Target, an OmpA-like domain-containing protein from Acetobacteraceae: MRRLSLLLGLGLLTGCASGHPGKYVVFFTENSTQLDTPAQTVITQAAQRAVSSHANVRVEGYASASHDLSSDELLAIDRAKVVARQLVVDGVDTSRIHQQPRGPMNNESGALASRRVEIEVGGH

Starting design, a 73-residue minibinder: SIRTMLAQAREEIKNPKKWSYARLYLGQIRYFLQGKVAEARSSGAPEAELEELESQLAEALELMEMLQEAMSQ

The site centers on the target's strand residues V25 and F27, flanked by the region around D36 and P38 and the stretch from G110 to R116. The binder meets it with helices 1 and 2. All structures and effects on binding here are computed, and none has been tested by experiment. Each mutant is made from, and compared with, the best design so far, called the baseline.

## Mutant 1: Q28V

Q: Binder Q28, on helix 2, hydrogen-bonds to the target's V25 backbone and touches F27 and V42. Should we consider Q28V a downgrade?

A: Yes, a large predicted downgrade, with no reliable bound arrangement. Valine is probably unsuitable because its short, nonpolar side chain cannot make that hydrogen bond.

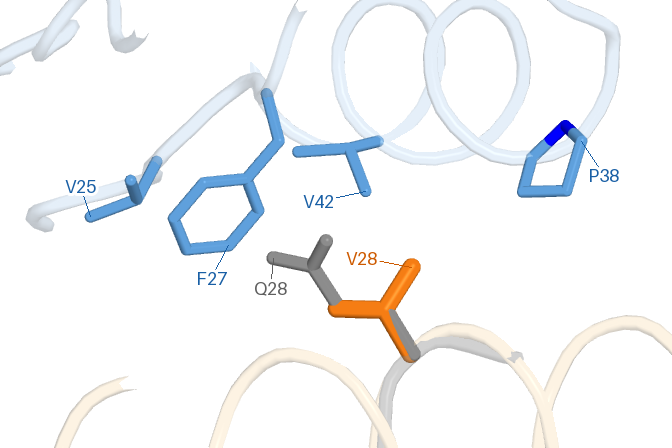
Q28V on the baseline pose, with the old side chain gray, the new one orange, and target V25, F27, P38 and V42 blue. In every panel, a dashed line is a polar contact in that particular model; some don't hold up in repeat predictions, and the text doesn't count them.

## Mutant 2: E12H

Q: Binder E12, on helix 1, rests against target L112. Is E12H harmful or helpful to the complex?

A: Very harmful, by prediction. The binder cannot be placed with confidence, perhaps because a mostly neutral ring poorly replaces a flexible acid.

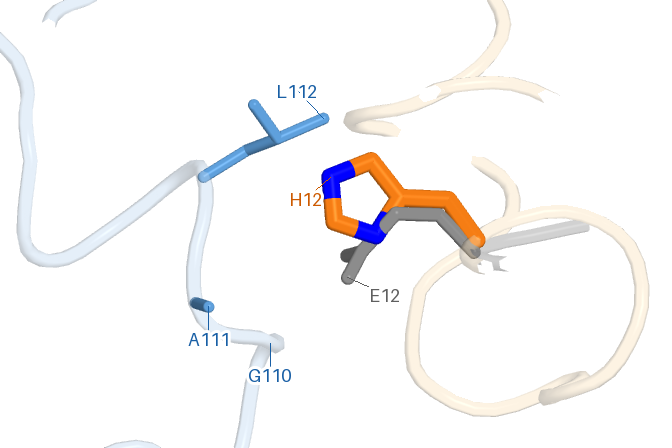
E12H on the baseline pose, with target G110, A111 and L112.

## Mutant 3: Y31A

Q: Binder Y31, on helix 2, touches target T41 and hydrogen-bonds to Q45. Would Y31A hurt the grip?

A: No, predicted binding holds steady. Alanine makes no lasting contact, suggesting that the tyrosine's interactions bring little net benefit. The baseline stays.

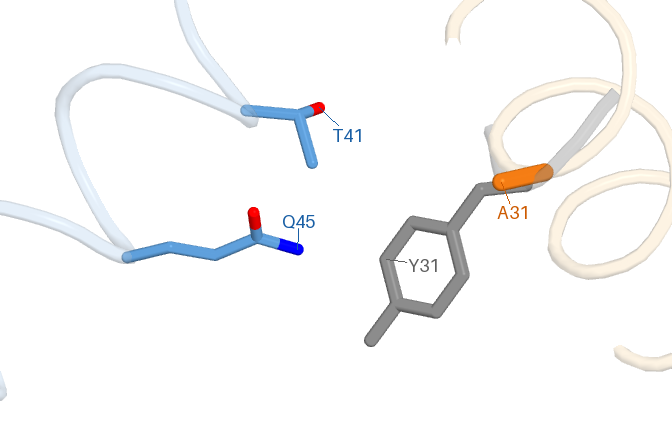
Y31A with target T41 and Q45.

## Mutant 4: R30K

Q: Binder R30, on helix 2, has no persistent contact with the target. Does R30K weaken or strengthen the grip?

A: Neither; the modeled grip is essentially unchanged. Lysine keeps the positive charge and also stays off the target. The edit is not carried forward.

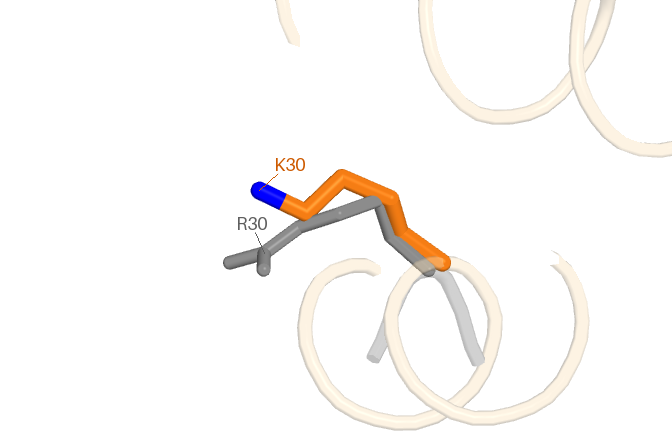
R30K, with no target residue near enough to draw.

## Mutant 5: F32D

Q: Binder F32, on helix 2, lies against target T37 and P38. Would you keep F32D or drop it?

A: Drop it; predicted binding suffers badly, and no convincing complex forms. An aromatic ring suits proline's nonpolar surface, whereas aspartate likely offers little packing and resists leaving water.

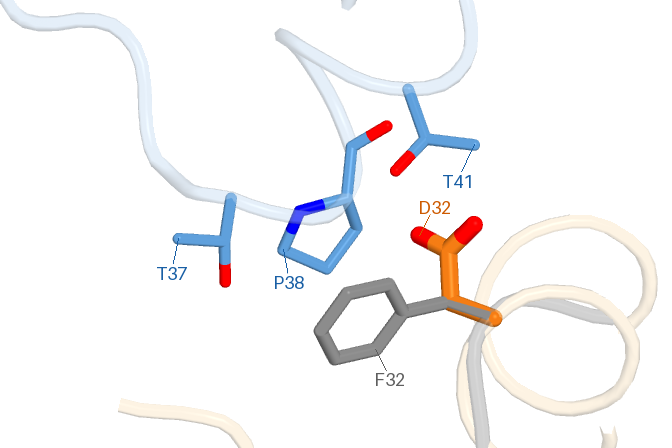
F32D on the baseline pose, with target T37, P38 and T41.

## Mutant 6: Y21D

Q: Binder Y21, on helix 2, contacts target F27, A113 and R116, hydrogen-bonding to the last. True or false: Y21D makes a weaker binder.

A: True, it is predicted to be far weaker, and its placement is uncertain. An acid might pair with R116, but that apparently cannot replace the ring's reach and packing.

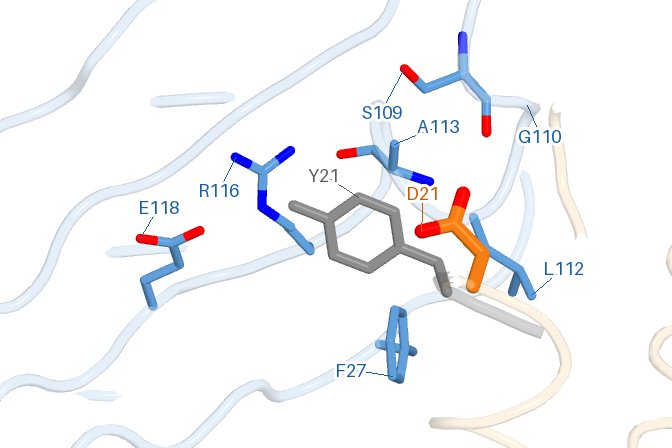
Y21D on the baseline pose, with target F27, L112, A113, R116 and E118.

## Mutant 7: Y21R

Q: Take the same tyrosine, set among target F27, A113 and R116. Is Y21R a downgrade from the baseline?

A: Yes, a severe one in the prediction, again without a dependable pose. Length alone seems no substitute for the ring, and the target's arginines may repel the added positive charge.

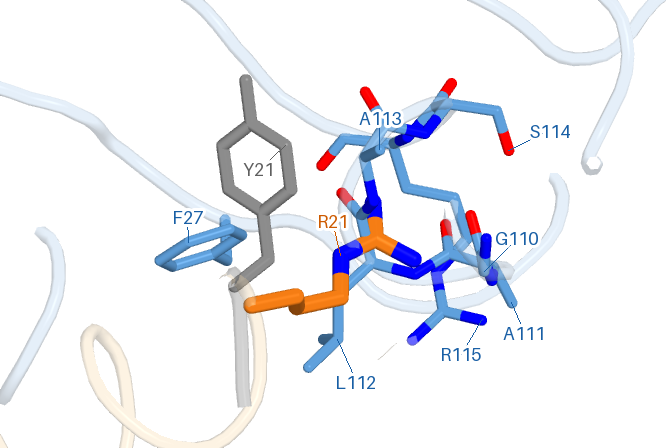
Y21R on the baseline pose, with target F27 and G110 through R115.

## Mutant 8: Y25A

Q: Binder Y25, on helix 2, presses against target F27 and L112. Does Y25A harm or help the complex?

A: It is predicted to help, and becomes the baseline. A25 still touches F27, and the binder shifts: its T4 and M5 reach target T29, and M5 trades target P38 for F27. Binder Y31 loses its T41 contact and Q45 hydrogen bond. The bulky tyrosine may have prevented a better seating.

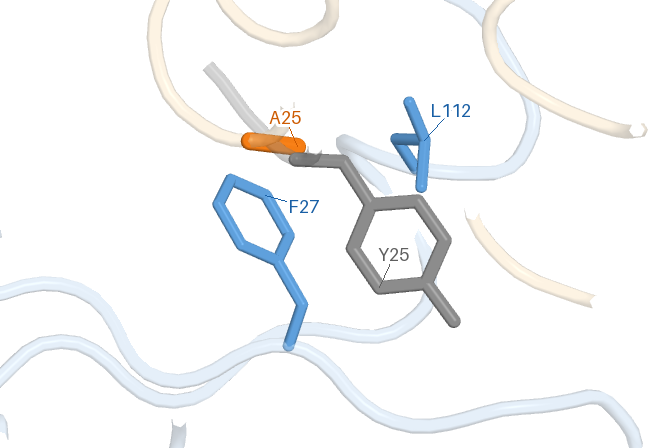
Y25A with target F27 and L112.

## Mutant 9: Q8E

Q: Binder Q8, on helix 1, touches target A111 and L112 and hydrogen-bonds to R115. Would Q8E hurt the grip?

A: Yes, modeled binding weakens sharply. E8 forms a salt bridge with R115 but loses the packing against A111 and L112. In this pose, the charge pair apparently fails to repay that loss.

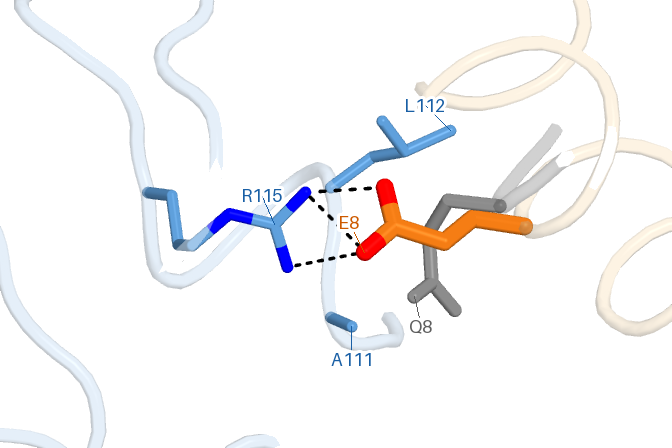
Q8E with target A111, L112 and R115.

## Mutant 10: A9K

Q: Binder A9, on helix 1, only grazes target L112. Can you tell whether A9K weakens or strengthens the grip?

A: It greatly weakens the predicted grip, leaving no trustworthy pose. Light contact need not mean spare room: a long, charged lysine may crowd L112.

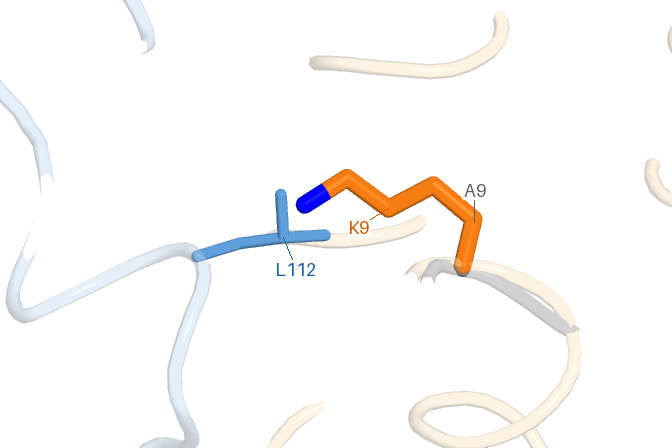
A9K on the baseline pose, with target L112.

## Mutant 11: A22Q

Q: Binder A22, on helix 2, also just brushes target L112. Should we keep A22Q or drop it?

A: Drop it; computed binding falls steeply, and the binder finds no clear position. The larger, polar glutamine probably fits poorly beside the leucine.

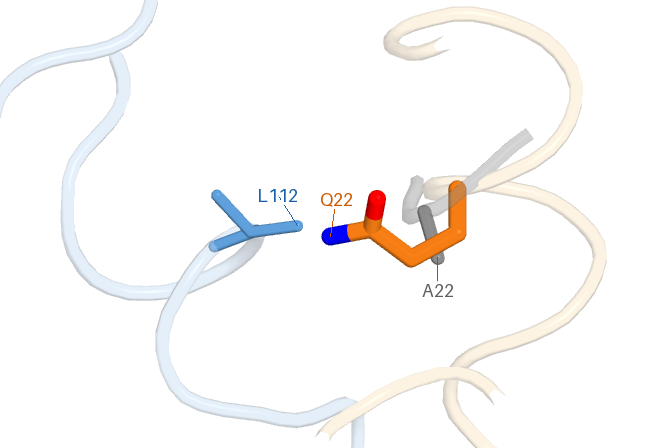
A22Q on the baseline pose, with target L112.

## Mutant 12: Y31A

Q: With Y25A in place, binder Y31 makes only glancing contact with target Q45. True or false: Y31A weakens binding.

A: False; predicted binding strengthens, and Y25A/Y31A becomes the baseline. The binder shifts, bringing A31 onto target P38, while binder Q28 gains hydrogen bonds to D36 and the F27 backbone. Binder I2, T4 and M5 lose contact with target P38, T29 and F27, respectively. This edit was neutral earlier, so the new seating may require both tyrosines to be trimmed.

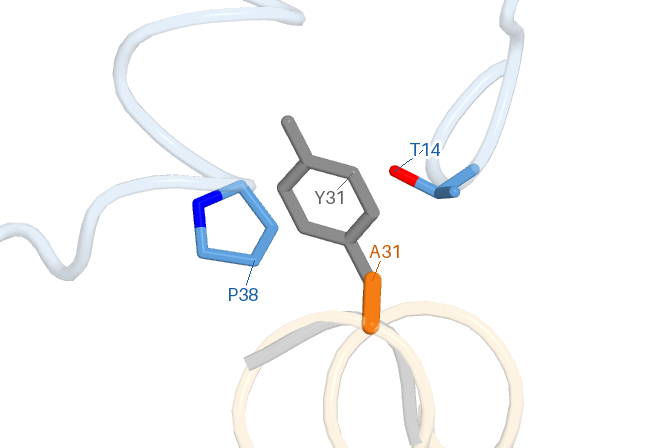
Y31A with target T14 and P38, the old binder laid onto the new pose.

## Mutant 13: L24V

Q: Binder L24, on helix 2, sits against target V25 and F27. Should L24V count as a downgrade?

A: Yes, a major predicted downgrade, with no well-defined complex. Valine remains hydrophobic, but it may be too short to reach the strand, and it is less suited to a helix.

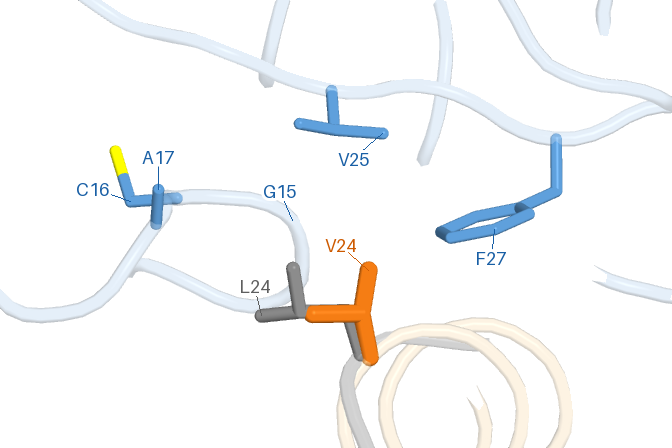
L24V on the baseline pose, with target G15, C16, A17, V25 and F27.

## Mutant 14: Q28N

Q: Binder Q28 now nestles against target D36 and F27, hydrogen-bonding to D36 and the F27 backbone. Is Q28N harmful or helpful?

A: Harmful, the model indicates. N28 instead bonds to the target's V25 backbone and touches V42. The binder shifts, regaining some earlier contacts but losing others, including that of its A31 with target P38. The shorter amide probably cannot bridge F27 and D36.

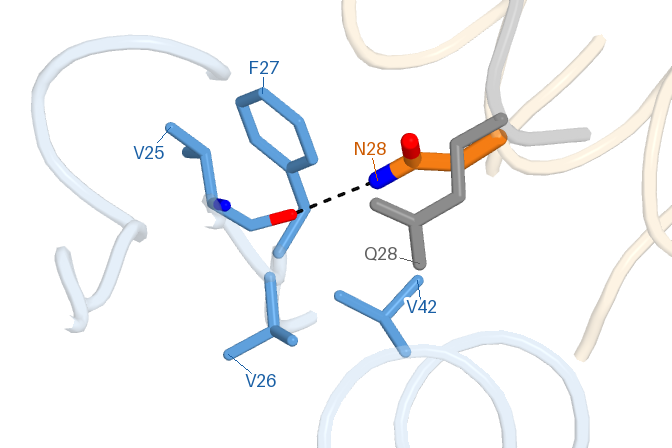
Q28N with target V25, V26, F27 and V42, the old binder laid onto the new pose.

## Mutant 15: E12H

Q: Binder E12 now touches target G110 and L112 and hydrogen-bonds to the backbone of A111 and L112. Would E12H hurt binding here?

A: Yes, expected binding is much weaker, with no credible pose. A carboxylate can accept hydrogen bonds from neighboring backbone NH groups, an arrangement histidine is unlikely to reproduce.

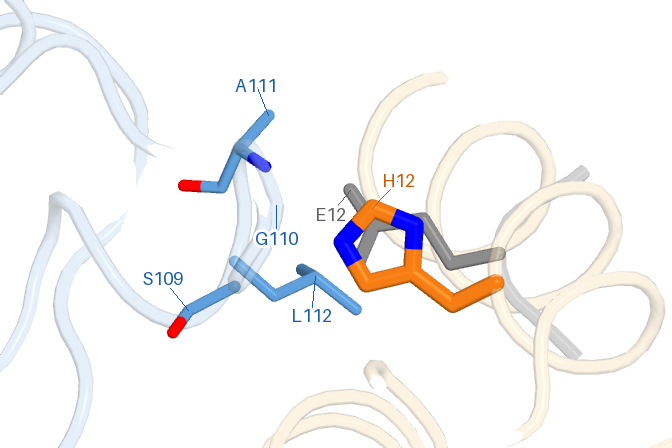
E12H on the baseline pose, with target S109 through L112.

## Mutant 16: M5W

Q: Binder M5, on helix 1, contacts target F28, T29 and L112. Would you say M5W weakens or strengthens the grip?

A: It weakens the modeled grip greatly. W5 keeps those partners and adds F27 and a hydrogen bond to D36, but the pose shifts. Binder Q8 loses target A111 and R115, and binder Q28 moves its backbone bond from F27 to V25. The big ring seems to gain contacts at other positions' expense.

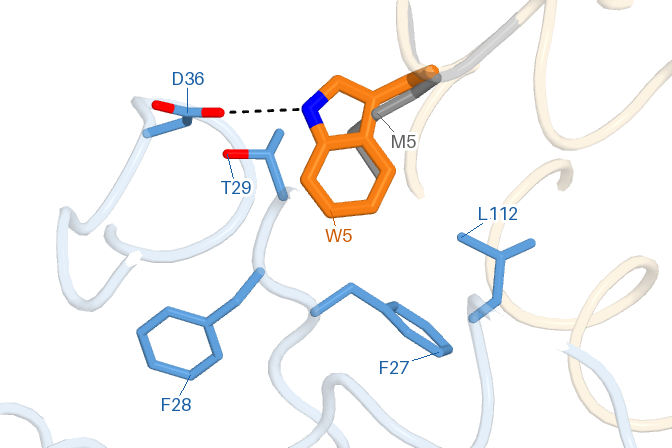
M5W with target F27, F28, T29, D36 and L112, the old binder laid onto the new pose.

## Mutant 17: Q8E

Q: In the Y25A/Y31A baseline, binder Q8 still touches target A111 and L112 and hydrogen-bonds to R115. Would you keep Q8E or drop it?

A: Keep it; predicted binding improves, and the edit joins the baseline. This time E8 forms the R115 salt bridge while staying against A111 and L112. The shift that accompanies Y31A plausibly lets it do both.

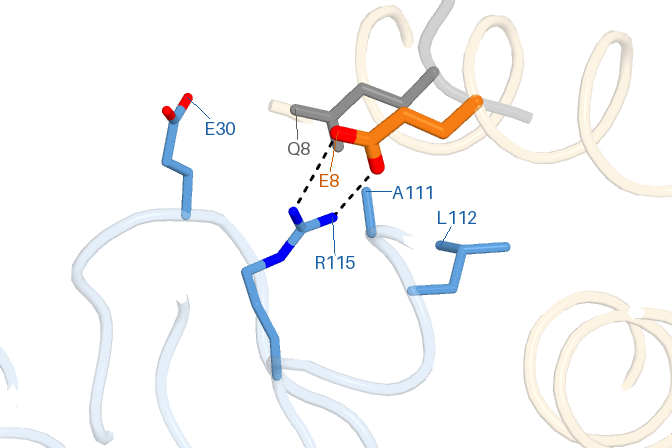
Q8E with target E30, A111, L112 and R115.

## Mutant 18: E12M

Q: Binder E12 lies against target G110 and L112, holding the A111 and L112 backbone by hydrogen bonds. True or false: E12M makes a weaker binder.

A: True, far weaker by prediction. M12 touches L112 and A113 but makes no such bonds. Binder K18 also loses target G110, and binder Y21 loses A113 and its bond to R116. The glutamate likely anchors this whole region.

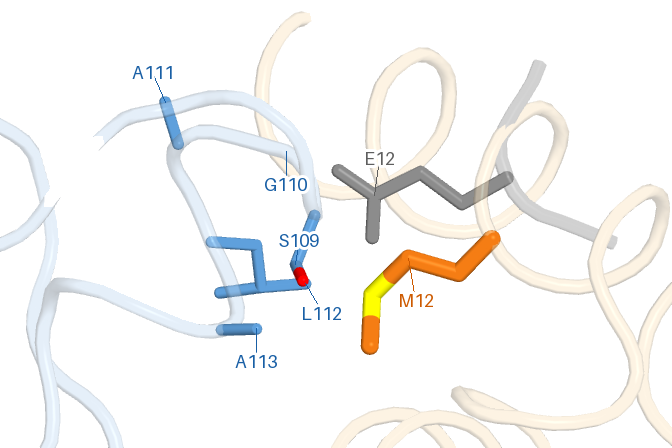
E12M with target S109 through A113.

## Mutant 19: L24S

Q: Binder L24 covers target V25 and F27. Would you call L24S a downgrade?

A: Yes, a steep predicted downgrade, with no secure placement. Small, polar serine presumably leaves the hydrophobic patch uncovered. Together with L24V, this suggests that the position needs leucine's nonpolar reach.

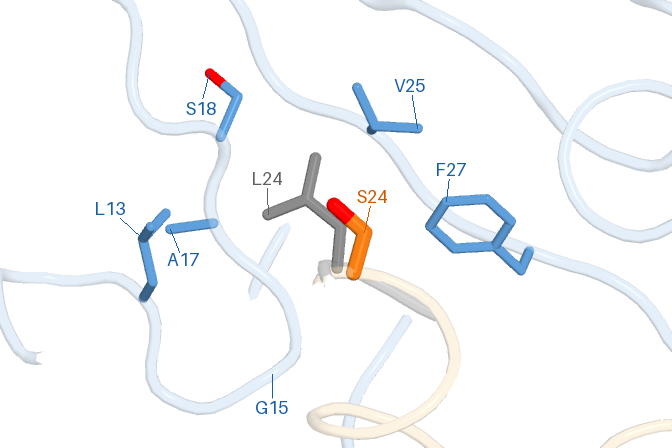
L24S on the baseline pose, with target L13, S18, V25 and F27.

## What this target wants

The best design carries Q8E/Y25A/Y31A. It ranks far above the start in predicted binding, and its interface is modeled with confidence.

Final sequence: SIRTMLAEAREEIKNPKKWSYARLALGQIRAFLQGKVAEARSSGAPEAELEELESQLAEALELMEMLQEAMSQ

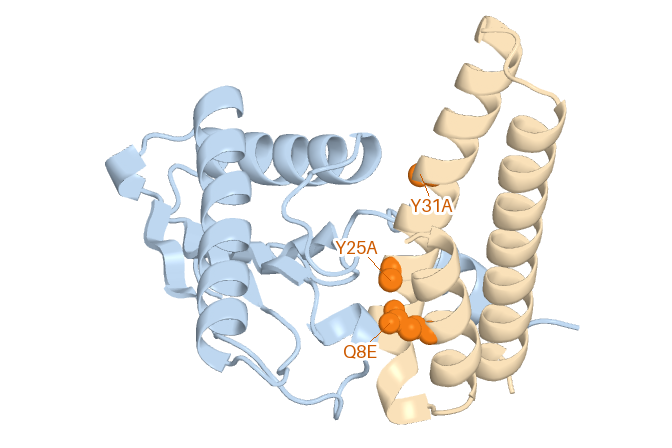
The final complex, with the target pale blue, the binder pale orange, and side chains that differ from the start as orange spheres.

The predictions favor nonpolar cover for target V25 and F27, supplied by binder Y21 and L24, with the tyrosine also hydrogen-bonding to target R116 and E118. Binder Q28 offers an amide long enough to link the F27 backbone with D36, and aromatic F32 lies over target D36 and P38.

On helix 1, they favor glutamate at 12 for the target's A111 and L112 backbone, and flexible methionine over tryptophan at 5. Glutamate at 8 pairs with target R115, but helps only in the background where it also keeps its packing.

Alanine is preferred at binder positions 9, 22 and 25, around target L112, and at 31 once 25 is small. The models argue against enlarging these residues, shortening L24 or Q28, replacing E12 with histidine or methionine, or exchanging the rings at 21 and 32 for charged side chains. They also suggest retrying an edit after the pose moves, since its effect can change with its surroundings.